Redesigning a nanobody against an AraC-type arabinose-binding domain protein

The target was a bacterial AraC-type arabinose-binding/dimerisation domain-containing protein: MDPVPIYTPSDWLHDATRPPAAPFGSAGRFAVPLHGGRFDRHFHDTAELWFVAEGRAKILVDGAERYVQSGDIVLTLAGDEHDFIEVYETVRGFFAESPVPPGGRGGHRHTDPGLAAGHDVPTRPLPGDFPARHGDGAARKGTA

The starting nanobody, numbered sequentially along its chain, was: EVQLVESGGGLVQAGGSLRLSCVASGITLRFNYLAWYRQPPGNERDWVATIHEGSTSYADSVKGRFTVSRDNAKNTLYLQMNSLEPEDTATYYCWDQNLEIWGQGTLVTVSS

Folding the sequences together gives this model.
């Protein structure tokens, strides 16, 4: 029997590495760093989850701007346009996509082809209305 | 181990051309945000060009003179530099945003 696949940031799950029986289109790592991070406004034919491991940002999903931070999970359904609008702390996370539906394709789709190169994601100070960190309204032992 | 390795730098006279290469090992470049940056002597790294999904974008200072491209079969990012000027003198780096890794750099010197 072959070993269970372990994917890494450089050897992530996609069309060339996916076992035939895997019920996912893709899975991997993303980052939007402070100062020079880029992101392309796009949508997919797949549904996608983002698991935000680190950082704080403002994102766009299907016309709504939302703050996200470490511990958040973002769902985008097929056709939901999404983007990073501003970054306050370097964002690092993981994504997972559903299987490509019949008649669809993998990868980023754009309402305007010029969007594919991406844009600078502005670095901004943390807004005053940004939510408190999850589960950490007071200093924790070992972290304070 | 994942590595990006630049090559193709050297000494060239103003008005000349060079082609830089960035060969990736341990990673497939096809889907990542890939960029060229340059660091002039004594200065910060400046963005030069980005390629993602076959679409490109360029800093104003290089637009029309530089072309970024990718060869998926060779897992290699290229920067074609034409009409070189002394102000283009810098160490050129490739960058993968998804992995947050840099190459070691390749020096380009443009003499007047």
């Amino acid at each position: 029997m072959d070993p269970v696949p372990i994917y890494t940031p450089s050897d992530w799950l996609h069309d060339a590495t996916r076992p035939p029986a895997a019920p996912f289109g893709s899975a991997g790592r993303f980052a939007v760093p402070l100062h020079g991070g880029r992101f392309d406004r796009h949508f997919h034919d797949t549904a996608e989850l983002w698991f935000v491991a680190e950082g704080r940002a403002k994102i766009l999903v299907d016309g709504a701007e939302r703050y996200v931070q470490s511990g958040d999970i973002v769902l985008t359904l097929a056709g939901d346009e999404h983007d990073f609008i501003e970054v306050y702390e370097t964002v690092r996370g993981f994504f997972a996509e559903s299987p490509v539906p019949p008649g669809g394709r993998g990868g980023h789709r754009h309402t305007d082809p010029g969007l594919a190169a991406g844009h600078d994601v502005p670095t901004r100070p943390l807004p005053g209305d940004f939510p408190a960190r999850h589960g950490d309204g007071a200093a924790r032992k070992g972290t304070a | 181990e994942v590595q990006l390795v630049e090559s193709g730098g050297g000494l060239v006279q103003a008005g000349g051309s060079l082609r830089l290469s960035c060969v990736a090992s341990g990673i497939t470049l096809r889907f990542n945000y890939l960029a060229w940056y340059r660091q002039p002597p004594g200065n910060e790294r400046d963005w030069v060009a980005t390629i993602h999904e076959g679409s490109t974008s360029y800093a104003d200072s290089v637009k029309g003179r530089f072309t970024v491209s990718r060869d998926n079969a060779k897992n290699t990012l290229y920067l074609q530099m034409n009409s070189l000027e002394p102000e283009d003198t810098a160490t050129y780096y490739c960058w993968d945003q998804n992995l947050e890794i840099w190459g070691q750099g390749t020096l380009v010197t443009v003499s007047s």

All structures and binding outcomes here were computed, and none was measured.

1. We began with Q to L at position 97, in the binder's CDR3. The glutamine hydrogen-bonded to the backbone of target A31 and R38 and lay against P33, G37 and R38. Per the model, binding moved sharply downward from the starting design, which we kept. No reliable pose emerged, probably because a leucine side chain cannot hydrogen-bond to that backbone.

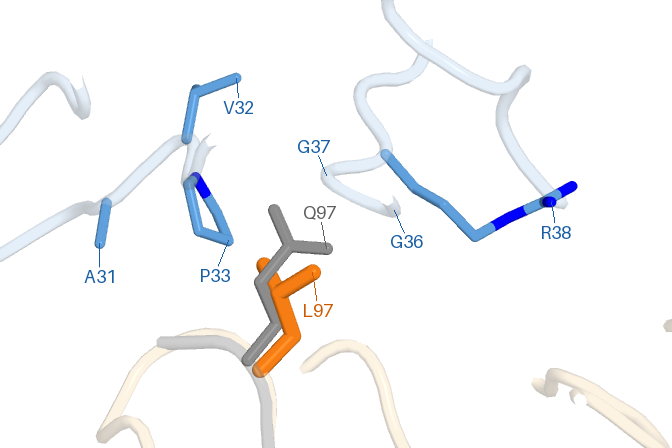
Q to L at position 97, overlaid on the earlier pose near target A31, P33, G37 and R38, with the old side chain gray, the new one orange and target residues blue. These views use one predicted model apiece and draw its polar contacts as dashes; the description keeps to bonds found in a majority of the models.

2. Next came T to K at position 56, in CDR2, where the threonine only grazed target A117. With this replacement, predicted engagement was roughly preserved, and we stayed with the starting design. The lysine also just grazed A117. Some contacts shifted elsewhere, but this position seemed to contribute little.

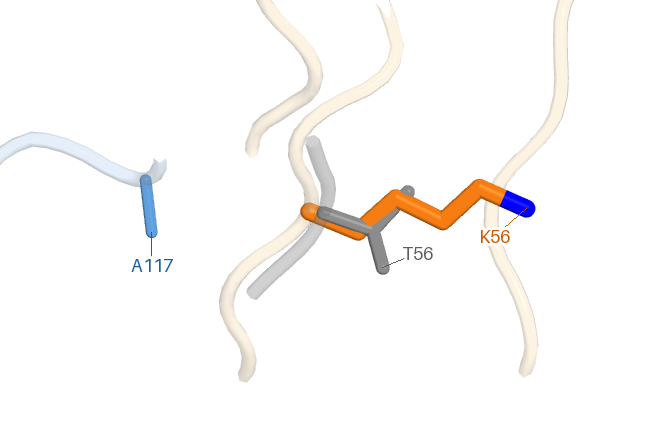
T to K at position 56, beside target A117.

3. Let's talk about E to D at position 100, in CDR3. The glutamate formed salt bridges with target R29 and R92 and rested on A31. The replacement hurt predicted binding and was dropped. Aspartate kept the charge but only brushed R92, so it was probably too short to reach across this patch.

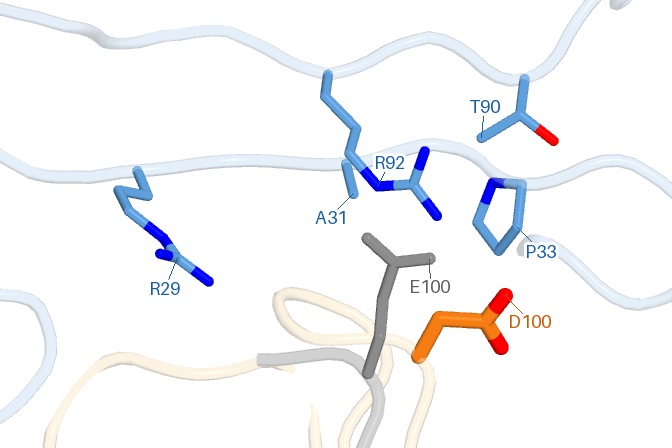
E to D at position 100, near target R29, A31 and R92.

4. In CDR1 we tried Y to R at position 33. The tyrosine lay against target F39 and D40 and hydrogen-bonded to both the side chain and backbone of D40. What we saw in the prediction was much looser binding, so tyrosine stayed. The model could not settle on a pose. Arginine might have paired with D40, but it gave up the aromatic ring and brought positive charge near target R38.

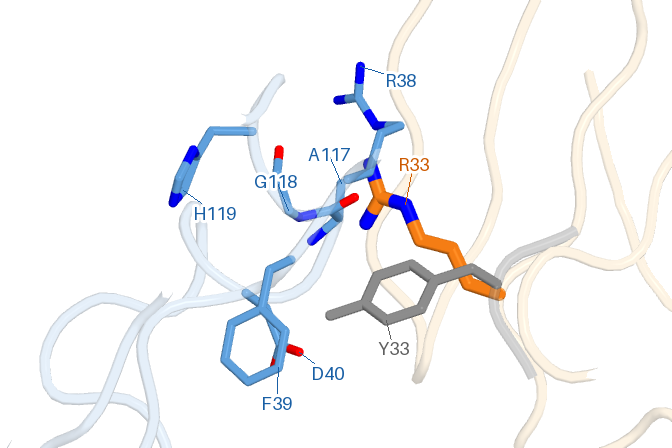
Y to R at position 33, overlaid on the earlier pose near target R38, F39 and D40.

5. Also in CDR1 was R to P at position 30, where the arginine made glancing contact with target D15. The modelled interaction was essentially unaffected, and the replacement was not adopted. Proline had no lasting contact with the target, which suggested that this design depended little on the arginine.

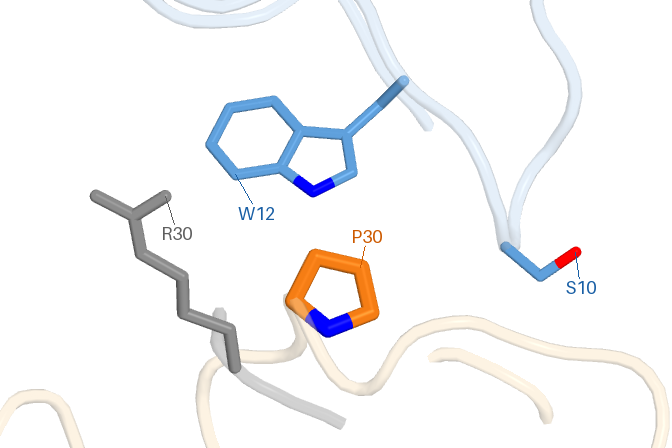
R to P at position 30, with the old binder overlaid on the new pose, near target S10 and W12.

6. Consider S to R at position 55, in CDR2, where the serine sat against target A116 and A117. This worsened predicted binding, and we retained serine. The variant had no dependable pose. A long, charged side chain may have been hard to fit where a small one had nestled against the target's short helix.

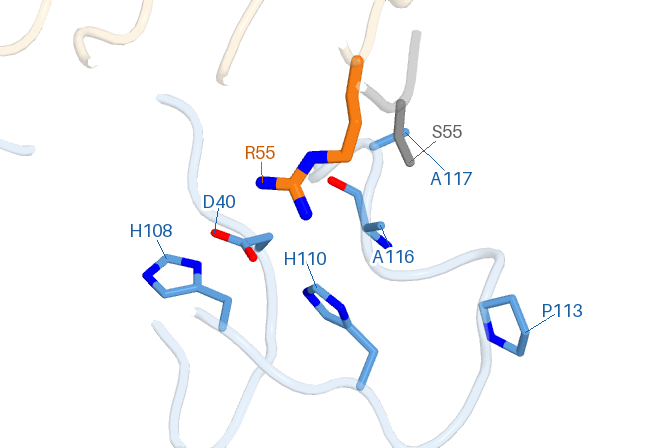
S to R at position 55, near target H108, A116 and A117.

7. We then tried E to L at position 100, replacing the glutamate that paired with target R29 and R92 and touched A31. Computed binding moved upward, and this became the best design so far. Leucine packed against target A31, P33 and R92. Elsewhere, binder S57 gained contact with target A117 and binder N98 a hydrogen bond to the backbone of target R29, while a few other contacts lapsed. Nonpolar packing apparently outweighed the salt bridges, which are often worth little when exposed to water.

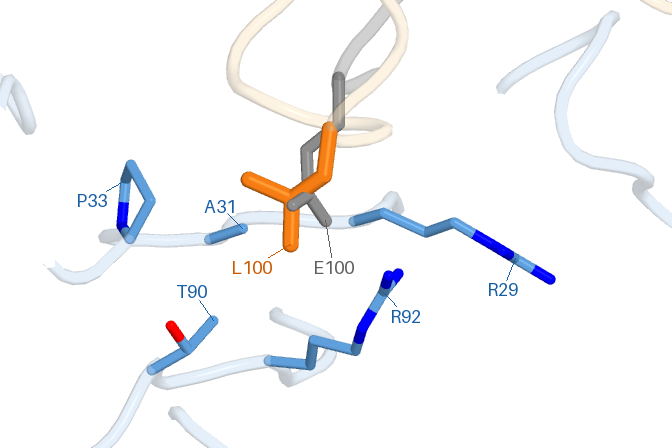
E to L at position 100, near target R29, A31, P33 and R92.

8. On that new background came L to F at position 100, where leucine covered target A31, P33 and R92. When the binder took on phenylalanine, its expected engagement was severely impaired, so leucine remained. No trustworthy pose was found. Being nonpolar was evidently not enough, and the rigid ring was probably too bulky or the wrong shape.

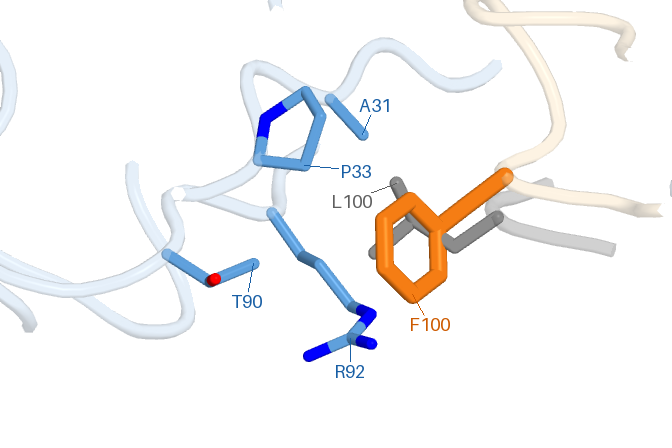
L to F at position 100, near target A31, P33 and R92.

9. Let's turn to Y to W at position 33. In the best design so far, the tyrosine leaned on target F39 and hydrogen-bonded to D40. The replacement helped predicted binding and was carried forward alongside L100. Tryptophan lost those hydrogen bonds but spread over target R38, F39, D40, A117 and G118. Nearby, binder T50 took up contact with target R38 as binder W47 let go. The broader ring system likely repaid the lost bonds by covering more surface.

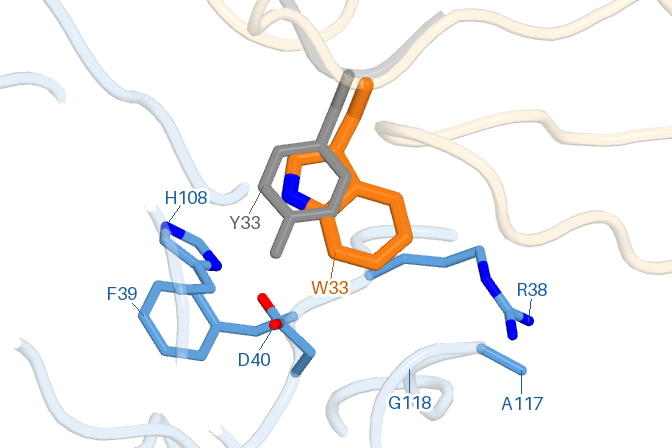
Y to W at position 33, near target R38, F39, D40, A117 and G118.

10. We next introduced R to I at position 30, where the arginine now skimmed target H14. What the model showed was steady binding, and the best design so far kept its arginine. Isoleucine, like proline before it, made no persistent contact, so a nonpolar side chain seemed to have little to grip here.

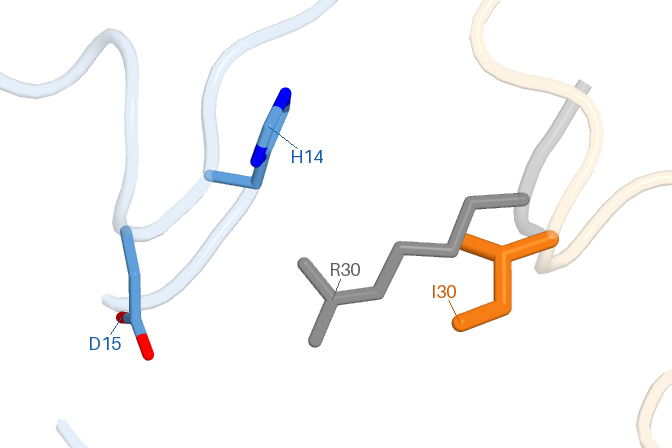
R to I at position 30, near target H14 and D15.

11. Then came S to R at position 57, in CDR2, where the serine hydrogen-bonded to target R38. The predicted interaction suffered, and the replacement was set aside. The new arginine formed a salt bridge with target D120, but it also pressed against R38. Repulsion between like charges, with the loss of the hydrogen bond, probably cost more than the salt bridge returned.

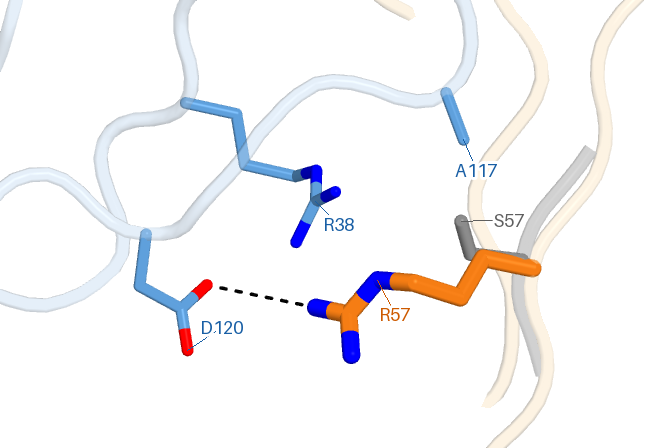
S to R at position 57, near target R38, A117 and D120.

12. Consider Q to D at position 97, where glutamine still bonded to the backbone of target A31 and R38 and packed along P33, G37 and R38. This greatly worsened computed binding, and glutamine stayed. The model offered no convincing pose. Aspartate is polar, but it is shorter, charged and unable to donate a side-chain hydrogen bond, so it probably could not reproduce the amide's fit.

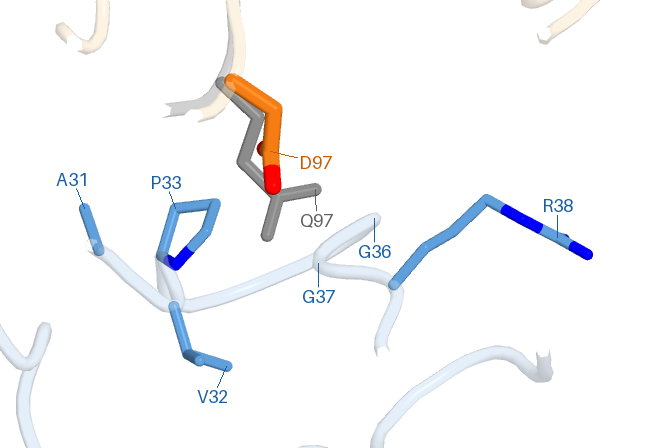
Q to D at position 97, overlaid on the earlier pose near target A31, P33, G37 and R38.

13. We also tried Q to I at position 97, replacing the same link to the backbone of target A31 and R38. Per the model, binding fell far below that of the best design so far, which stood. Again the pose was unresolved. Together with leucine and aspartate, this suggested that the site needed both glutamine's reach and its neutral amide.

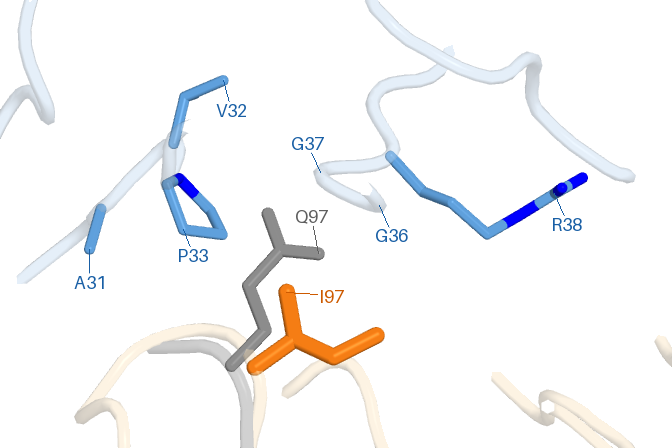
Q to I at position 97, overlaid on the earlier pose near target A31, P33, G37 and R38.

14. The next design carried W to R at position 33, where tryptophan spanned target R38, F39, D40, A117 and G118. Its predicted engagement was badly impaired, and we kept tryptophan. As when arginine replaced tyrosine, no firm pose appeared. A flexible, charged chain seemed a poor substitute for a broad aromatic face.

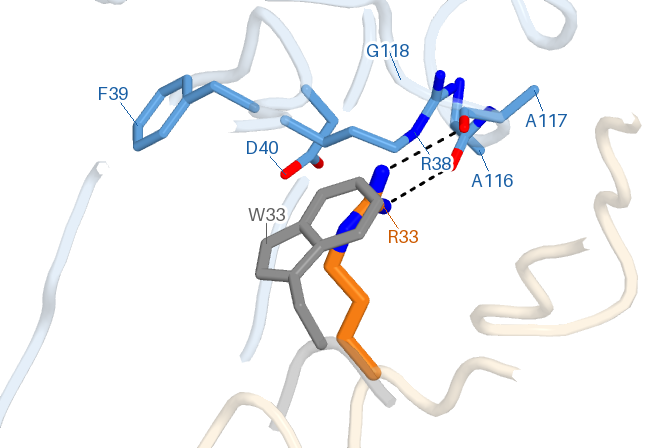
W to R at position 33, near target R38, F39, D40 and A117.

15. Let's look at W to E at position 33, which put the opposite charge in place of the ring lying over target R38 to D40, A117 and G118. It hurt modelled binding heavily and was discarded. Glutamate found no stable contact, and the binder shifted, with its F31 moving from target W12 to A16. Since both charges fared badly, the missing ring was the likeliest explanation.

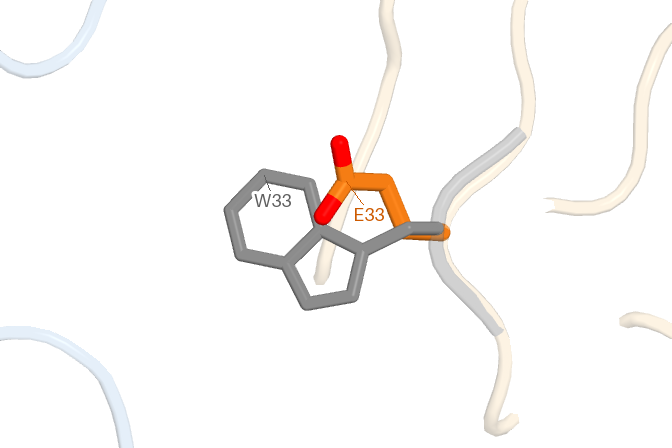
W to E at position 33, with the old binder overlaid on the new pose and no target residue close enough to draw.

16. We introduced F to G at position 31, in CDR1, where the phenylalanine rested on target W12 and H14. What the model gave was tighter binding, making this the best design so far. Glycine hardly touched W12, but neighboring binder R30 gained a hydrogen bond from its backbone to target W12 and packed against H14. Removing the ring, or adding glycine's flexibility, may have let the loop settle closer.

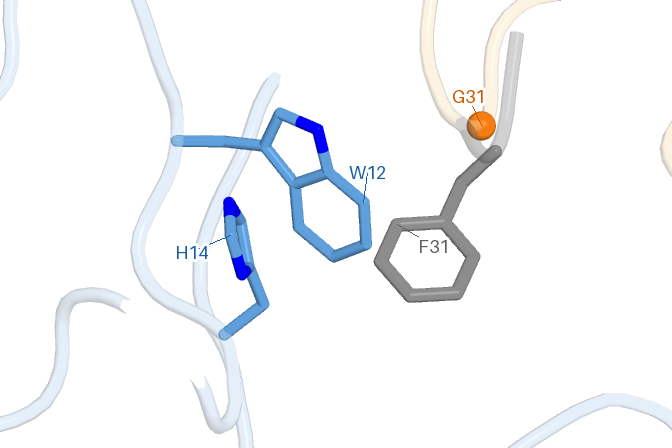
F to G at position 31, near target W12 and H14.

17. We tried L to K at position 100, where leucine lay against target A31, P33 and R92. The predicted interaction suffered greatly, and leucine was retained. The variant could not be placed with confidence. Lysine probably fitted the nonpolar patch poorly and brought positive charge close to target R29 and R92.

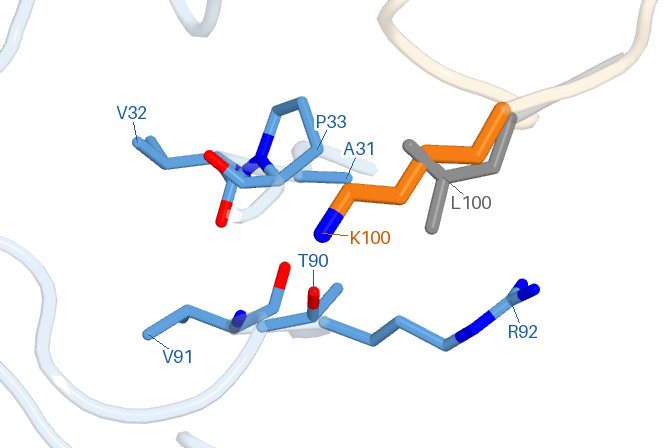
L to K at position 100, overlaid on the earlier pose near target A31, P33 and R92.

The best design overall was design 16, combining E to L at position 100, Y to W at position 33 and F to G at position 31. It had a confidently modelled interface and was predicted to bind far better than the start.

Its sequence was: EVQLVESGGGLVQAGGSLRLSCVASGITLRGNWLAWYRQPPGNERDWVATIHEGSTSYADSVKGRFTVSRDNAKNTLYLQMNSLEPEDTATYYCWDQNLLIWGQGTLVTVSS

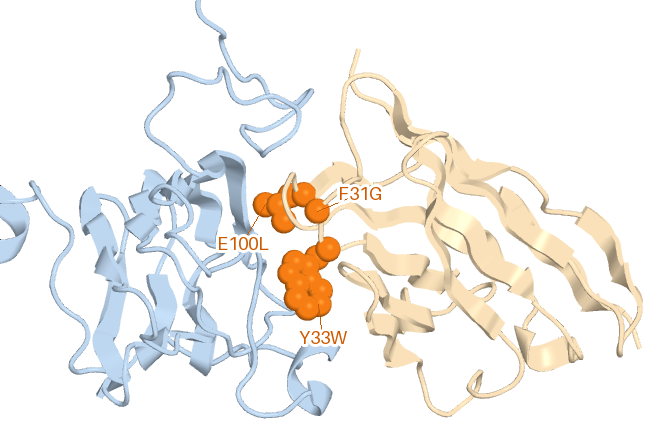
The final complex, with the target pale blue, the binder pale orange and side chains that differ from the start as orange spheres.

So what did this target want from a binder? The predictions favored glutamine at binder position 97, bonding to the backbone of target A31 and R38, and a large aromatic at 33, preferably tryptophan, covering target R38 to D40, A117 and G118. At 100 they favored a medium-sized aliphatic side chain, leucine, against target A31, P33 and R92. Small serines suited positions 55 and 57, beside target A116 and R38 respectively. Glycine was preferred to phenylalanine at 31, with binder R30 then reaching target W12, H14 and D15. Position 56 tolerated lysine, and position 30 tolerated proline and isoleucine, though only tested before the glycine arrived.

The predictions argued against leucine, isoleucine or aspartate at 97, either charge at 33, arginine at 55 or 57, and aspartate, phenylalanine or lysine at 100. On this arginine-bearing surface, they favored well-fitted packing and hydrogen bonds to the backbone over added charge.